Mutating a minibinder against a LuxR family transcriptional regulator

The target was a LuxR family transcriptional regulator from Planctomycetota.

Target sequence: MLFAADLQVFSETEWADLHRNLGLSRRQAQIVERLLCGRSDKQIAKELEVSVPTVRTHLGRLFMRFGVADRCELILHMFTCFREQCRRFECPRCM

Starting binder sequence: SSKKFKKLLDEAKEIIEELLDAKKKFKNPPHADYFINLAKNLTKQIKKAEKKGDEEAFEQLKNQVKLMKDLAKLIIKQAKKSQ

Predicted structure:
Amino acid sequence: MLFAADLQVFSETEWADLHRNLGLSRRQAQIVERLLCGRSDKQIAKELEVSVPTVRTHLGRLFMRFGVADRCELILHMFTCFREQCRRFECPRCM
Amino acid sequence: SSKKFKKLLDEAKEIIEELLDAKKKFKNPPHADYFINLAKNLTKQIKKAEKKGDEEAFEQLKNQVKLMKDLAKLIIKQAKKSQ
Repeated sequence: MLFAADLQVFSETEWADLHRNLGLSRRQAQIVERLLCGRSDKQIAKELEVSVPTVRTHLGRLFMRFGVADRCELILHMFTCFREQCRRFECPRCM
Repeated sequence: SSKKFKKLLDEAKEIIEELLDAKKKFKNPPHADYFINLAKNLTKQIKKAEKKGDEEAFEQLKNQVKLMKDLAKLIIKQAKKSQ
């Protein structure tokens, strides 16, 4: 569940496919899931039981890897990748 | 108490209007329809949380509205560059 209770951005299957296709580590996927739910760096650190600098290090690596400047661009990149994945399978949620 | 929920609801409605306006002004704002639907769903959740006086839900919804606001600004910025 990546947004508030009655709205899912991605199903668990869609997320698993996206996570795998992008080659995210388990920790990177845990961080991205929470970004998509609107969690702050501090909230992510608390939920994953790591330090805030650790979260920011992972985010920085994700920004560099995907050529994005910040968390909002990363999130839009994830939606773009999902839309391309969904078009390939003719999913109506992306159309 | 009720005032903070109404303010947050107004913020979510403003995001919807900004994205609808962007669709009129620009050819292809990225993901606009998808984000309009997400924002509409947030308005429903804010109204539900207001009825219950759900303070914990309010904090989660506040974070999500802030995220949607920042994403809408980026979508509009990208649409302007594509003009």

All structures and effects here came from computing and comparing predicted complexes, and none was measured.

The first trial changed the binder's Leu38 to Ile and Leu71 to Lys. As long as both were included, the binder was predicted to fall far short of the starting design, which remained the running best. Leu38, on helix 2, had only grazed target Leu7, while Leu71, on helix 3, had rested against target Ile75. The variant could not be placed reliably. Burying a charge against hydrophobic surface seemed the likelier problem, but the mutations were not separated.

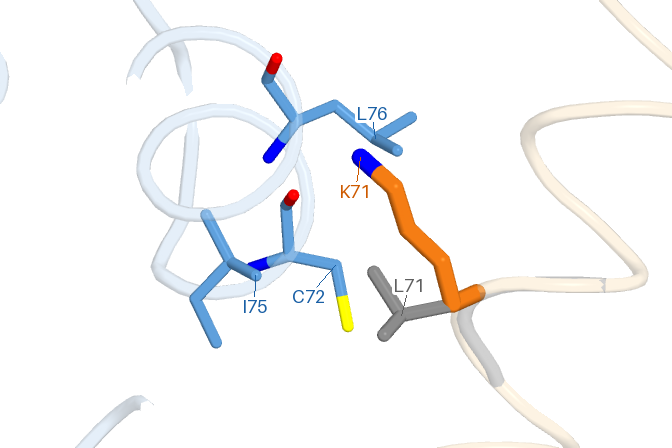
Leu71 to Lys, laid onto the earlier pose, with the old side chain gray, the new one orange and target Cys72, Ile75 and Leu76 blue. Throughout, dashed lines are the polar contacts of just the one model drawn; the text follows the consensus of the predictions, so the two can differ.

Phe35 to Tyr with Leu38 to Asn, compared with the running best, was predicted to reduce affinity, and the pair was dropped. Phe35, on helix 2, had lain against target Leu76 and Phe79. Both mutations added polar groups near hydrophobic residues, which may have made shedding water costly, though there was no trustworthy pose to check.

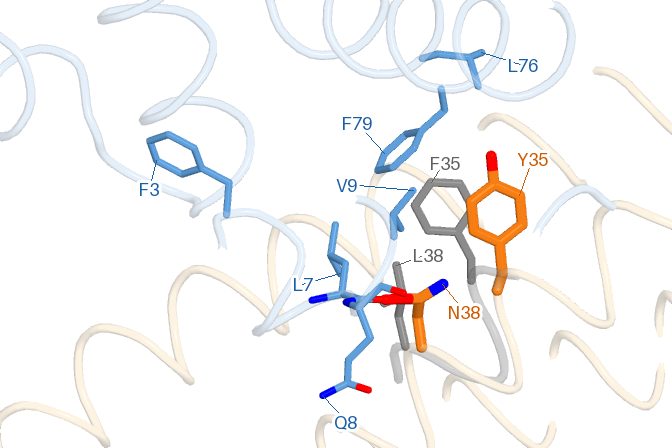
Phe35 to Tyr and Leu38 to Asn, with target Leu7, Val9, Leu76 and Phe79.

With Phe35 to Leu in place, predicted binding was stronger, and this became the running best. Leucine kept the contact with target Phe79 but gave up Leu76. Elsewhere, binder Gln60 gained a hydrogen bond to target Arg39, while binder His31 left target Arg83 and binder Lys48 lost its salt bridge to target Asp6. A smaller hydrophobe may have let the helices settle differently, but the contacts alone did not explain the gain.

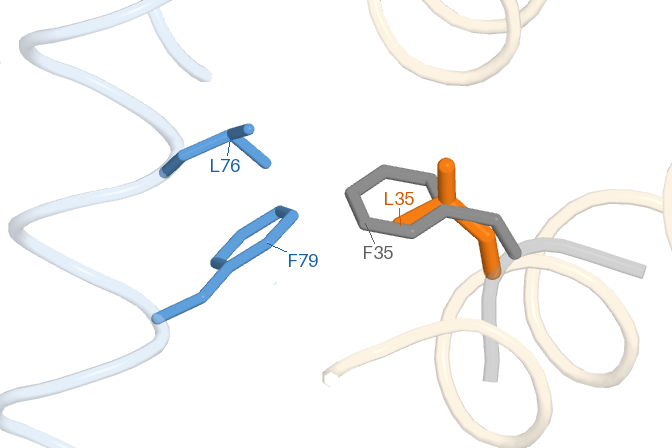
Phe35 to Leu, with target Leu76 and Phe79.

Next to the running best, the variant with Pro30 to Glu and Gln60 to Glu was predicted to bind better, and both were kept. In the binder's loop, Pro30 had only brushed target Arg83, whereas Glu30 formed a salt bridge with it. On helix 3, Glu60 traded the glutamine's contact with target Leu2 and hydrogen bond to Arg39 for a salt bridge to that arginine. Binder Asn63 and Leu67 also picked up packing against target Gly38 and Leu36, respectively. Charge pairing plausibly helped, although neither glutamate could be credited alone.

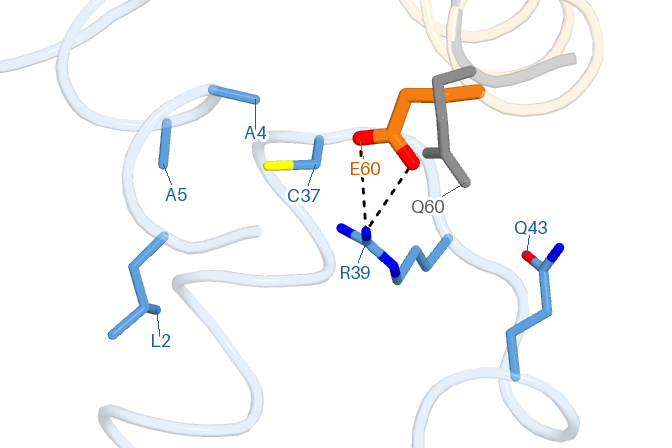
Gln60 to Glu, with target Leu2, Ala4, Arg39 and Gln43.

Tyr34 to Phe left the binder's modelled hold on the target tighter, and it was carried forward. The tyrosine, on helix 2, had touched target Phe79 and hydrogen bonded to the backbone of Val9. Phenylalanine lost that bond but nestled against target Phe79, Phe82 and Arg93, suggesting that this site valued a well-packed ring above the hydroxyl.

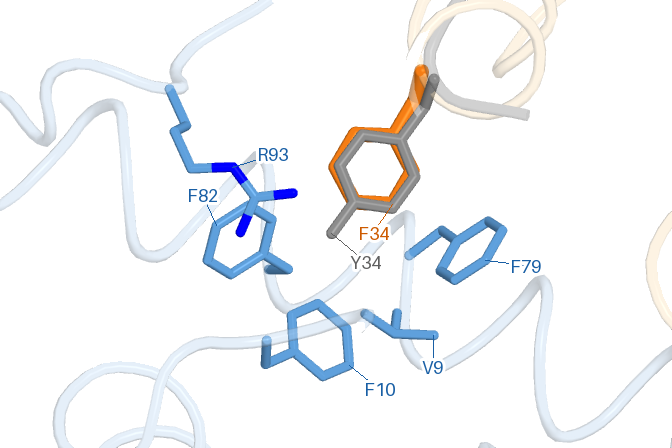
Tyr34 to Phe, with target Val9, Phe10, Phe79, Phe82 and Arg93.

As long as Glu30 to Gln and Leu67 to Val were included, the binder was expected to underperform the running best by a wide margin, and neither was kept. No dependable pose emerged. Glutamine removed the charge that had paired with target Arg83, and valine shortened a helix 3 side chain that had reached target Leu36 and Gly38. Either loss could have contributed.

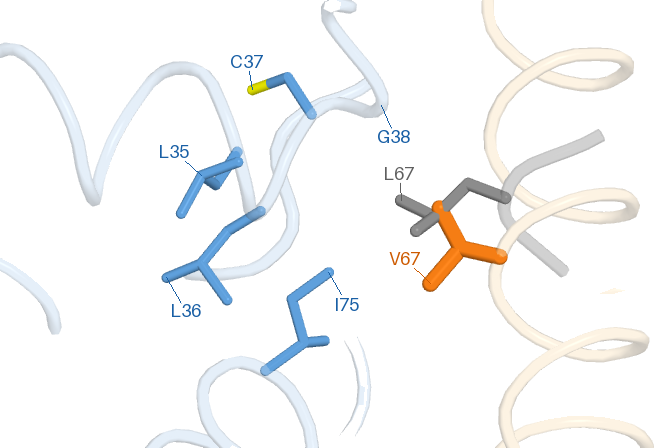
Leu67 to Val, with target Leu36, Cys37, Gly38 and Ile75.

Phe34 to Ile with Leu74 to Tyr, compared with the running best, was predicted to reduce affinity sharply, and the pair was discarded. Tyr74, on helix 3, retained the leucine's contacts with target Cys72, Glu73 and Leu76, adding Asp70 and a hydrogen bond to Glu73. Ile34 kept target Phe79 and met Arg83 but lost Phe82 and Arg93. Binder His31 also lost its hold on target Phe79, Thr80 and the backbone of Leu76. Disruption around the binder's loop apparently outweighed the added contacts.

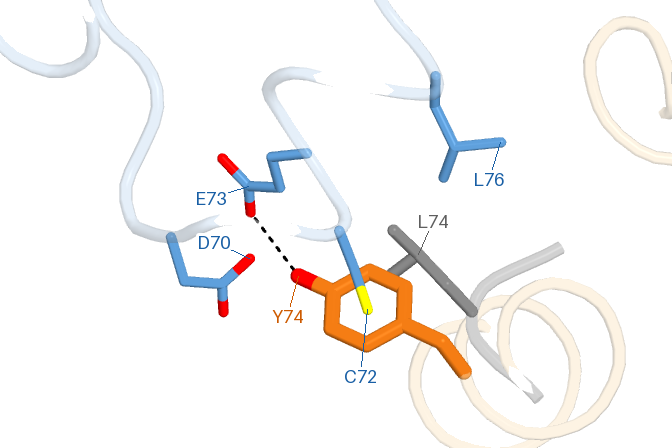
Leu74 to Tyr, with target Asp70, Cys72, Glu73 and Leu76.

With Gln45 to Ala in place, computed binding was about the same, so the running best stood. The glutamine, on helix 2, had leaned on target Asp6 and hydrogen bonded to its backbone, whereas alanine scarcely reached it. That bond seemed to be worth little, as often happens where water can substitute.

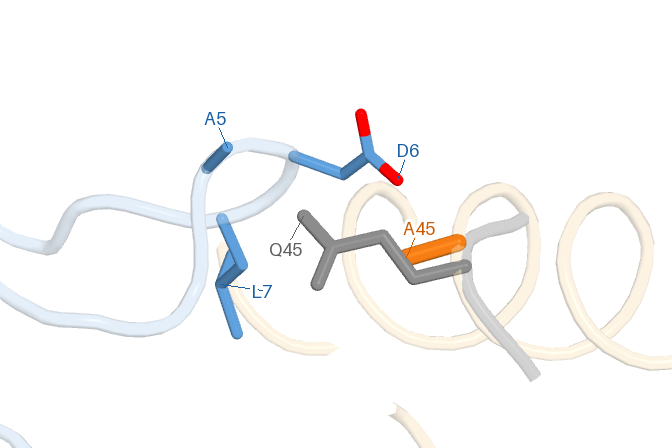
Gln45 to Ala, with target Ala5, Asp6 and Leu7.

Next to the running best, the variant with Glu30 to Asp and Glu60 to Tyr was predicted to bind about equally well, and it was not adopted. The shorter acid still paired with target Arg83. Tyr60 gave up the salt bridge to target Arg39 but lay against that residue, Leu7 and Cys37. Binder Gln64 gained a hydrogen bond to the backbone of target Leu7 as binder Gln45 released target Asp6. These gains and losses may have cancelled.

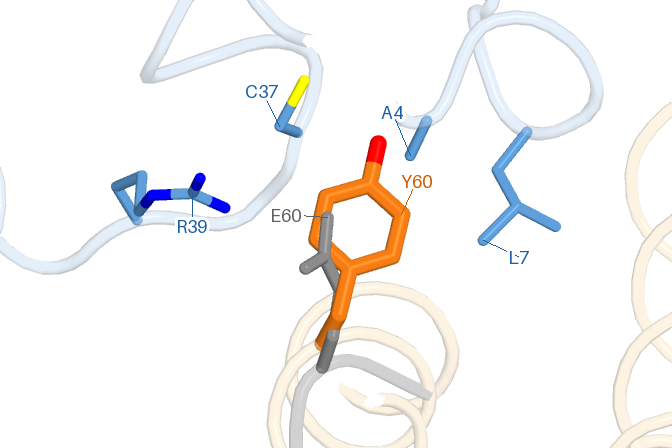
Glu60 to Tyr, with target Ala4, Leu7, Cys37 and Arg39.

Ala57 to Ser left the predicted hold on the target essentially as it was, and alanine stayed. Neither side chain at this helix 3 position made a lasting contact with the target, so the added hydroxyl presumably had nothing to engage.

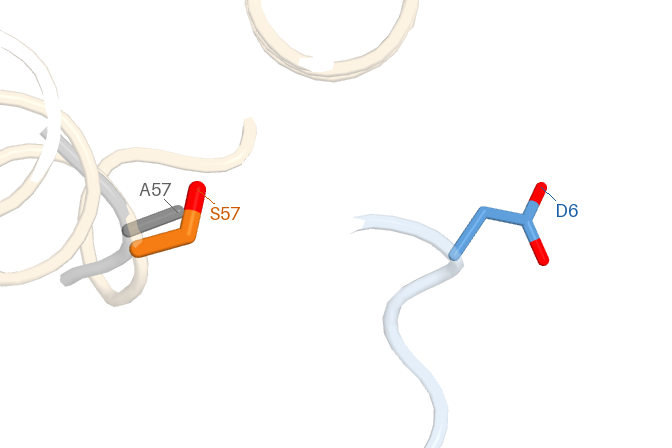
Ala57 to Ser, with target Asp6.

As long as Leu38 to Phe and Leu67 to Phe were included, the binder was predicted to trail far behind the running best, and both leucines were retained. Leu38 had sat against target Val9, but Phe38 only skimmed Gln8 and Arg93. Phe67 kept target Leu36 and Gly38 and added Ile75. The binder shifted, however, and its His31 and Gln45 lost their hydrogen bonds to the target backbone. One or both rings were probably too bulky for the original fit.

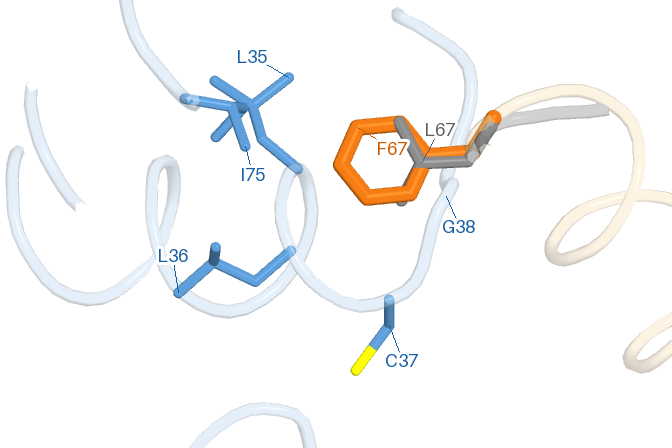
Leu67 to Phe, with target Leu36, Gly38 and Ile75.

Gln45 to Ala with Gln64 to Arg, compared with the running best, was predicted to enhance affinity, and both were carried forward. Gln64, on helix 3, had simply touched target Leu7. Arginine kept that contact, hydrogen bonded to the Leu7 backbone and reached target Cys37, while position 45 exchanged target Asp6 for Leu7. Since Ala45 alone had been neutral on the same background, the long arginine side chain probably supplied the gain, by itself or in concert with the alanine.

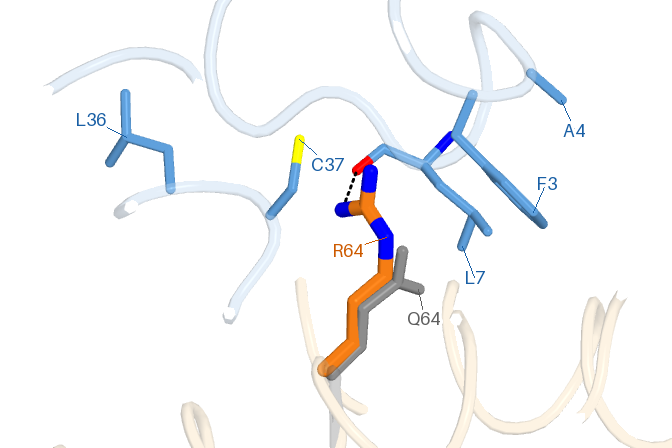
Gln64 to Arg, with target Phe3, Leu7 and Cys37.

With Leu67 to Val in place by itself, predicted binding was far weaker than for the running best, and it was rejected. Leucine had fitted against target Leu36, Gly38 and Ile75, but valine hardly reached Gly38 and Ile75. The losses spread to the binder's Glu30 salt bridge, its His31 bond to the target backbone and its Phe34 contact with target Arg93. Leucine's reach seemed to help seat the whole interface, and valine might have sufficed to explain the earlier setback with Gln30.

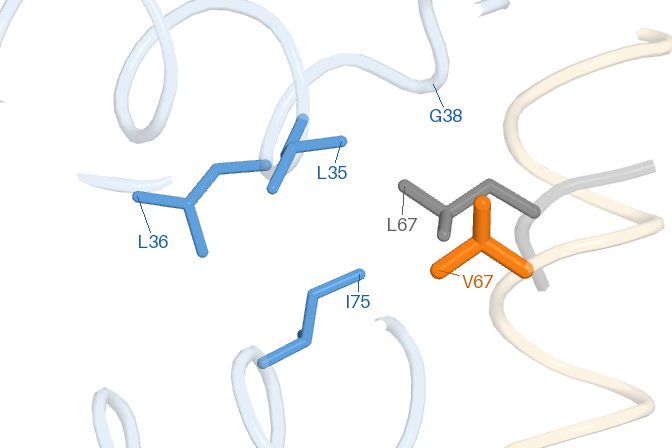
Leu67 to Val, with target Leu35, Leu36, Gly38 and Ile75.

Next to the running best, the variant with Asp70 to Arg and Ile75 to Glu was predicted to bind far worse, and it was set aside. On binder helix 3, Asp70 had made glancing contact with target Cys72, and Ile75 had covered target Leu76. Putting a carboxylate against that leucine was a plausible liability, but the variant's pose was too uncertain to assign blame.

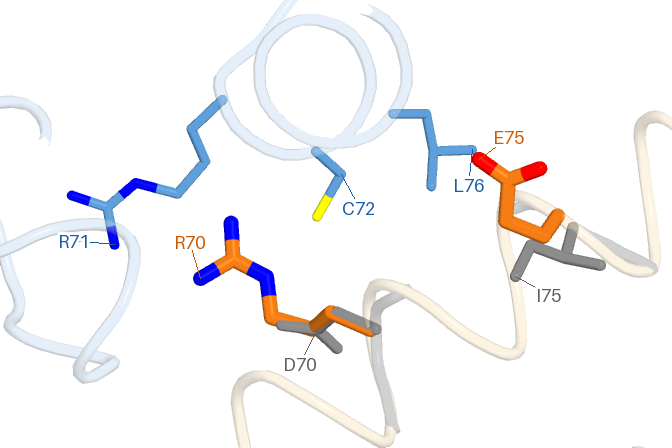
Asp70 to Arg and Ile75 to Glu, laid onto the earlier pose, with target Arg71, Cys72 and Leu76.

Leu71 to Trp with Leu74 to Asp left the modelled hold much looser, and the running best was unchanged. Leu71 had been lodged against target Cys72, Ile75, Leu76 and Phe79, and Leu74 against Cys72, Glu73 and Leu76. No credible placement was found. Tryptophan may have overfilled its site, while aspartate would have removed hydrophobic surface and could have repelled target Glu73.

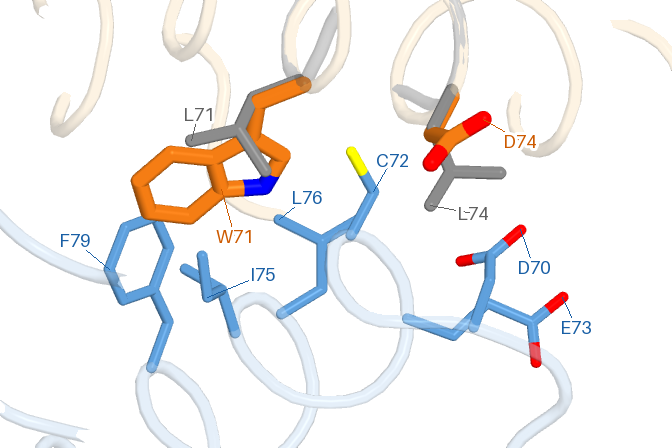
Leu71 to Trp and Leu74 to Asp, laid onto the earlier pose, with target Cys72, Glu73, Ile75, Leu76 and Phe79.

As long as Phe34 to Ile and Leu71 to Ile were included, the binder was expected to underperform the running best, so neither was taken up. Ile34 held target Phe79 and met Arg83 but lost Val9, Phe10, Phe82 and Arg93, and Ile71 no longer reached target Phe79. Binder Asp33 replaced Glu30 as the salt bridge partner of target Arg83, and binder His31 again lost its bond to the target backbone. Both substitutes were hydrophobic, which suggested that shape mattered too.

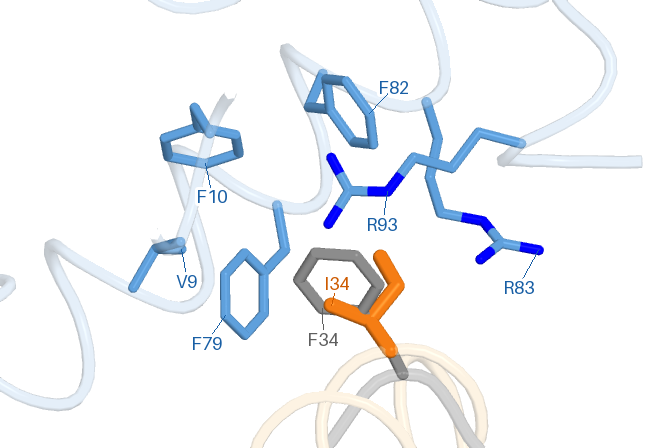
Phe34 to Ile, with target Val9, Phe10, Phe79, Phe82, Arg83 and Arg93.

Leu61 to Phe, compared with the running best, was predicted roughly to preserve affinity, and leucine stayed. This helix 3 position switched from target Phe3 to Leu7, apparently an even exchange of hydrophobic contacts.

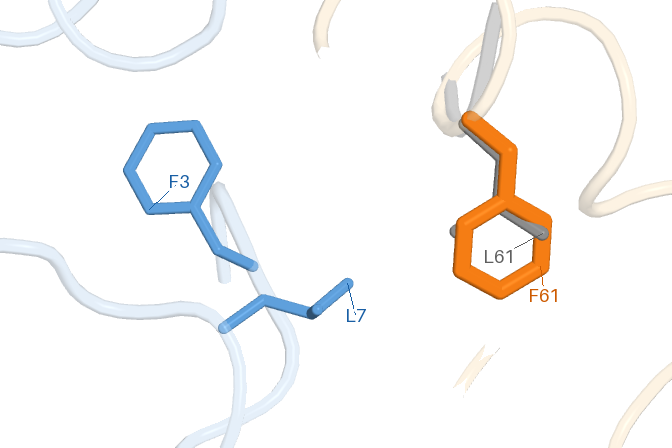
Leu61 to Phe, with target Phe3 and Leu7.

With Leu61 to Arg in place, computed binding was about the same as for the running best, and the mutation was not kept. Arginine likewise lay against target Leu7, as did binder Leu42, while binder Glu60 lost its salt bridge to target Arg39. Position 61 was perhaps exposed enough for the arginine's stem to pack while its charge stayed in water.

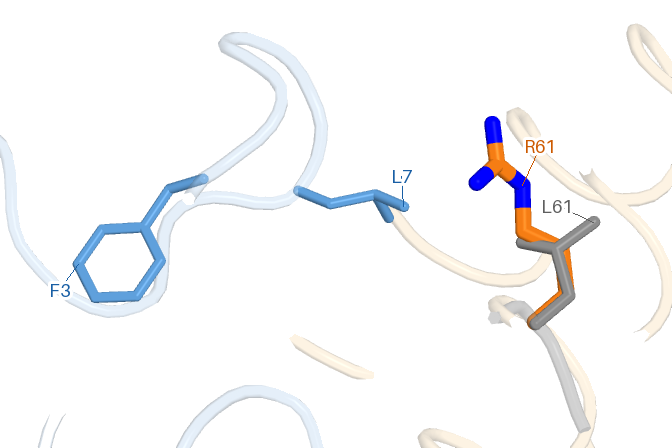
Leu61 to Arg, with target Phe3 and Leu7.

The best design overall carried Pro30 to Glu, Tyr34 to Phe, Phe35 to Leu, Gln45 to Ala, Gln60 to Glu and Gln64 to Arg. It was predicted to bind far better than the start, with a confidently modelled interface.

Final binder sequence: SSKKFKKLLDEAKEIIEELLDAKKKFKNPEHADFLINLAKNLTKAIKKAEKKGDEEAFEELKNRVKLMKDLAKLIIKQAKKSQ

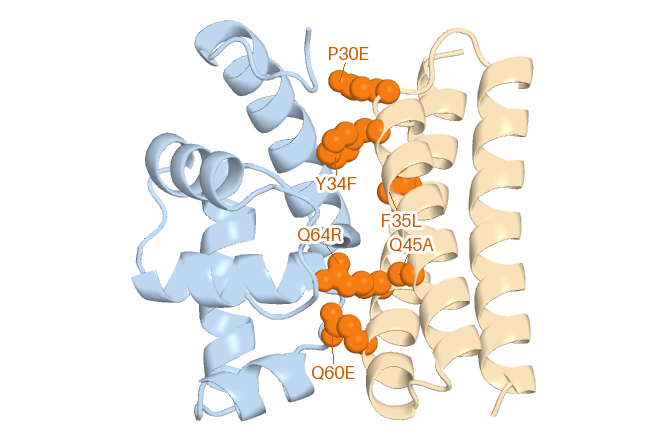
The whole final complex, with the target pale blue, the binder pale orange and the side chains that differ from the start as orange spheres.

The predictions favored a closely fitted hydrophobic face over target Leu36, Cys72, Ile75, Leu76 and Phe79, supplied by binder Leu67, Leu71, Leu74 and Ile75. The evidence was most direct for Leu67, since the others were only mutated in pairs. On binder helix 2, they favored phenylalanine at 34 among the target's aromatic rings, leucine over phenylalanine at 35 and, less certainly, leucine at 38. Binder His31 was never mutated, but its hydrogen bond to the backbone of target Leu76 repeatedly vanished in poorer variants.

Around that core, the predictions favored acids at binder positions 30 and 60, facing target Arg83 and Arg39, although the Arg39 salt bridge appeared replaceable. They also favored arginine at 64, reaching the backbone of target Leu7. Binder positions 45, 57 and 61 tolerated what was tried. They argued against shortening Leu67, and against combinations that put charges, bulkier rings or beta-branched replacements into the hydrophobic face, even where a new side chain gained contacts of its own.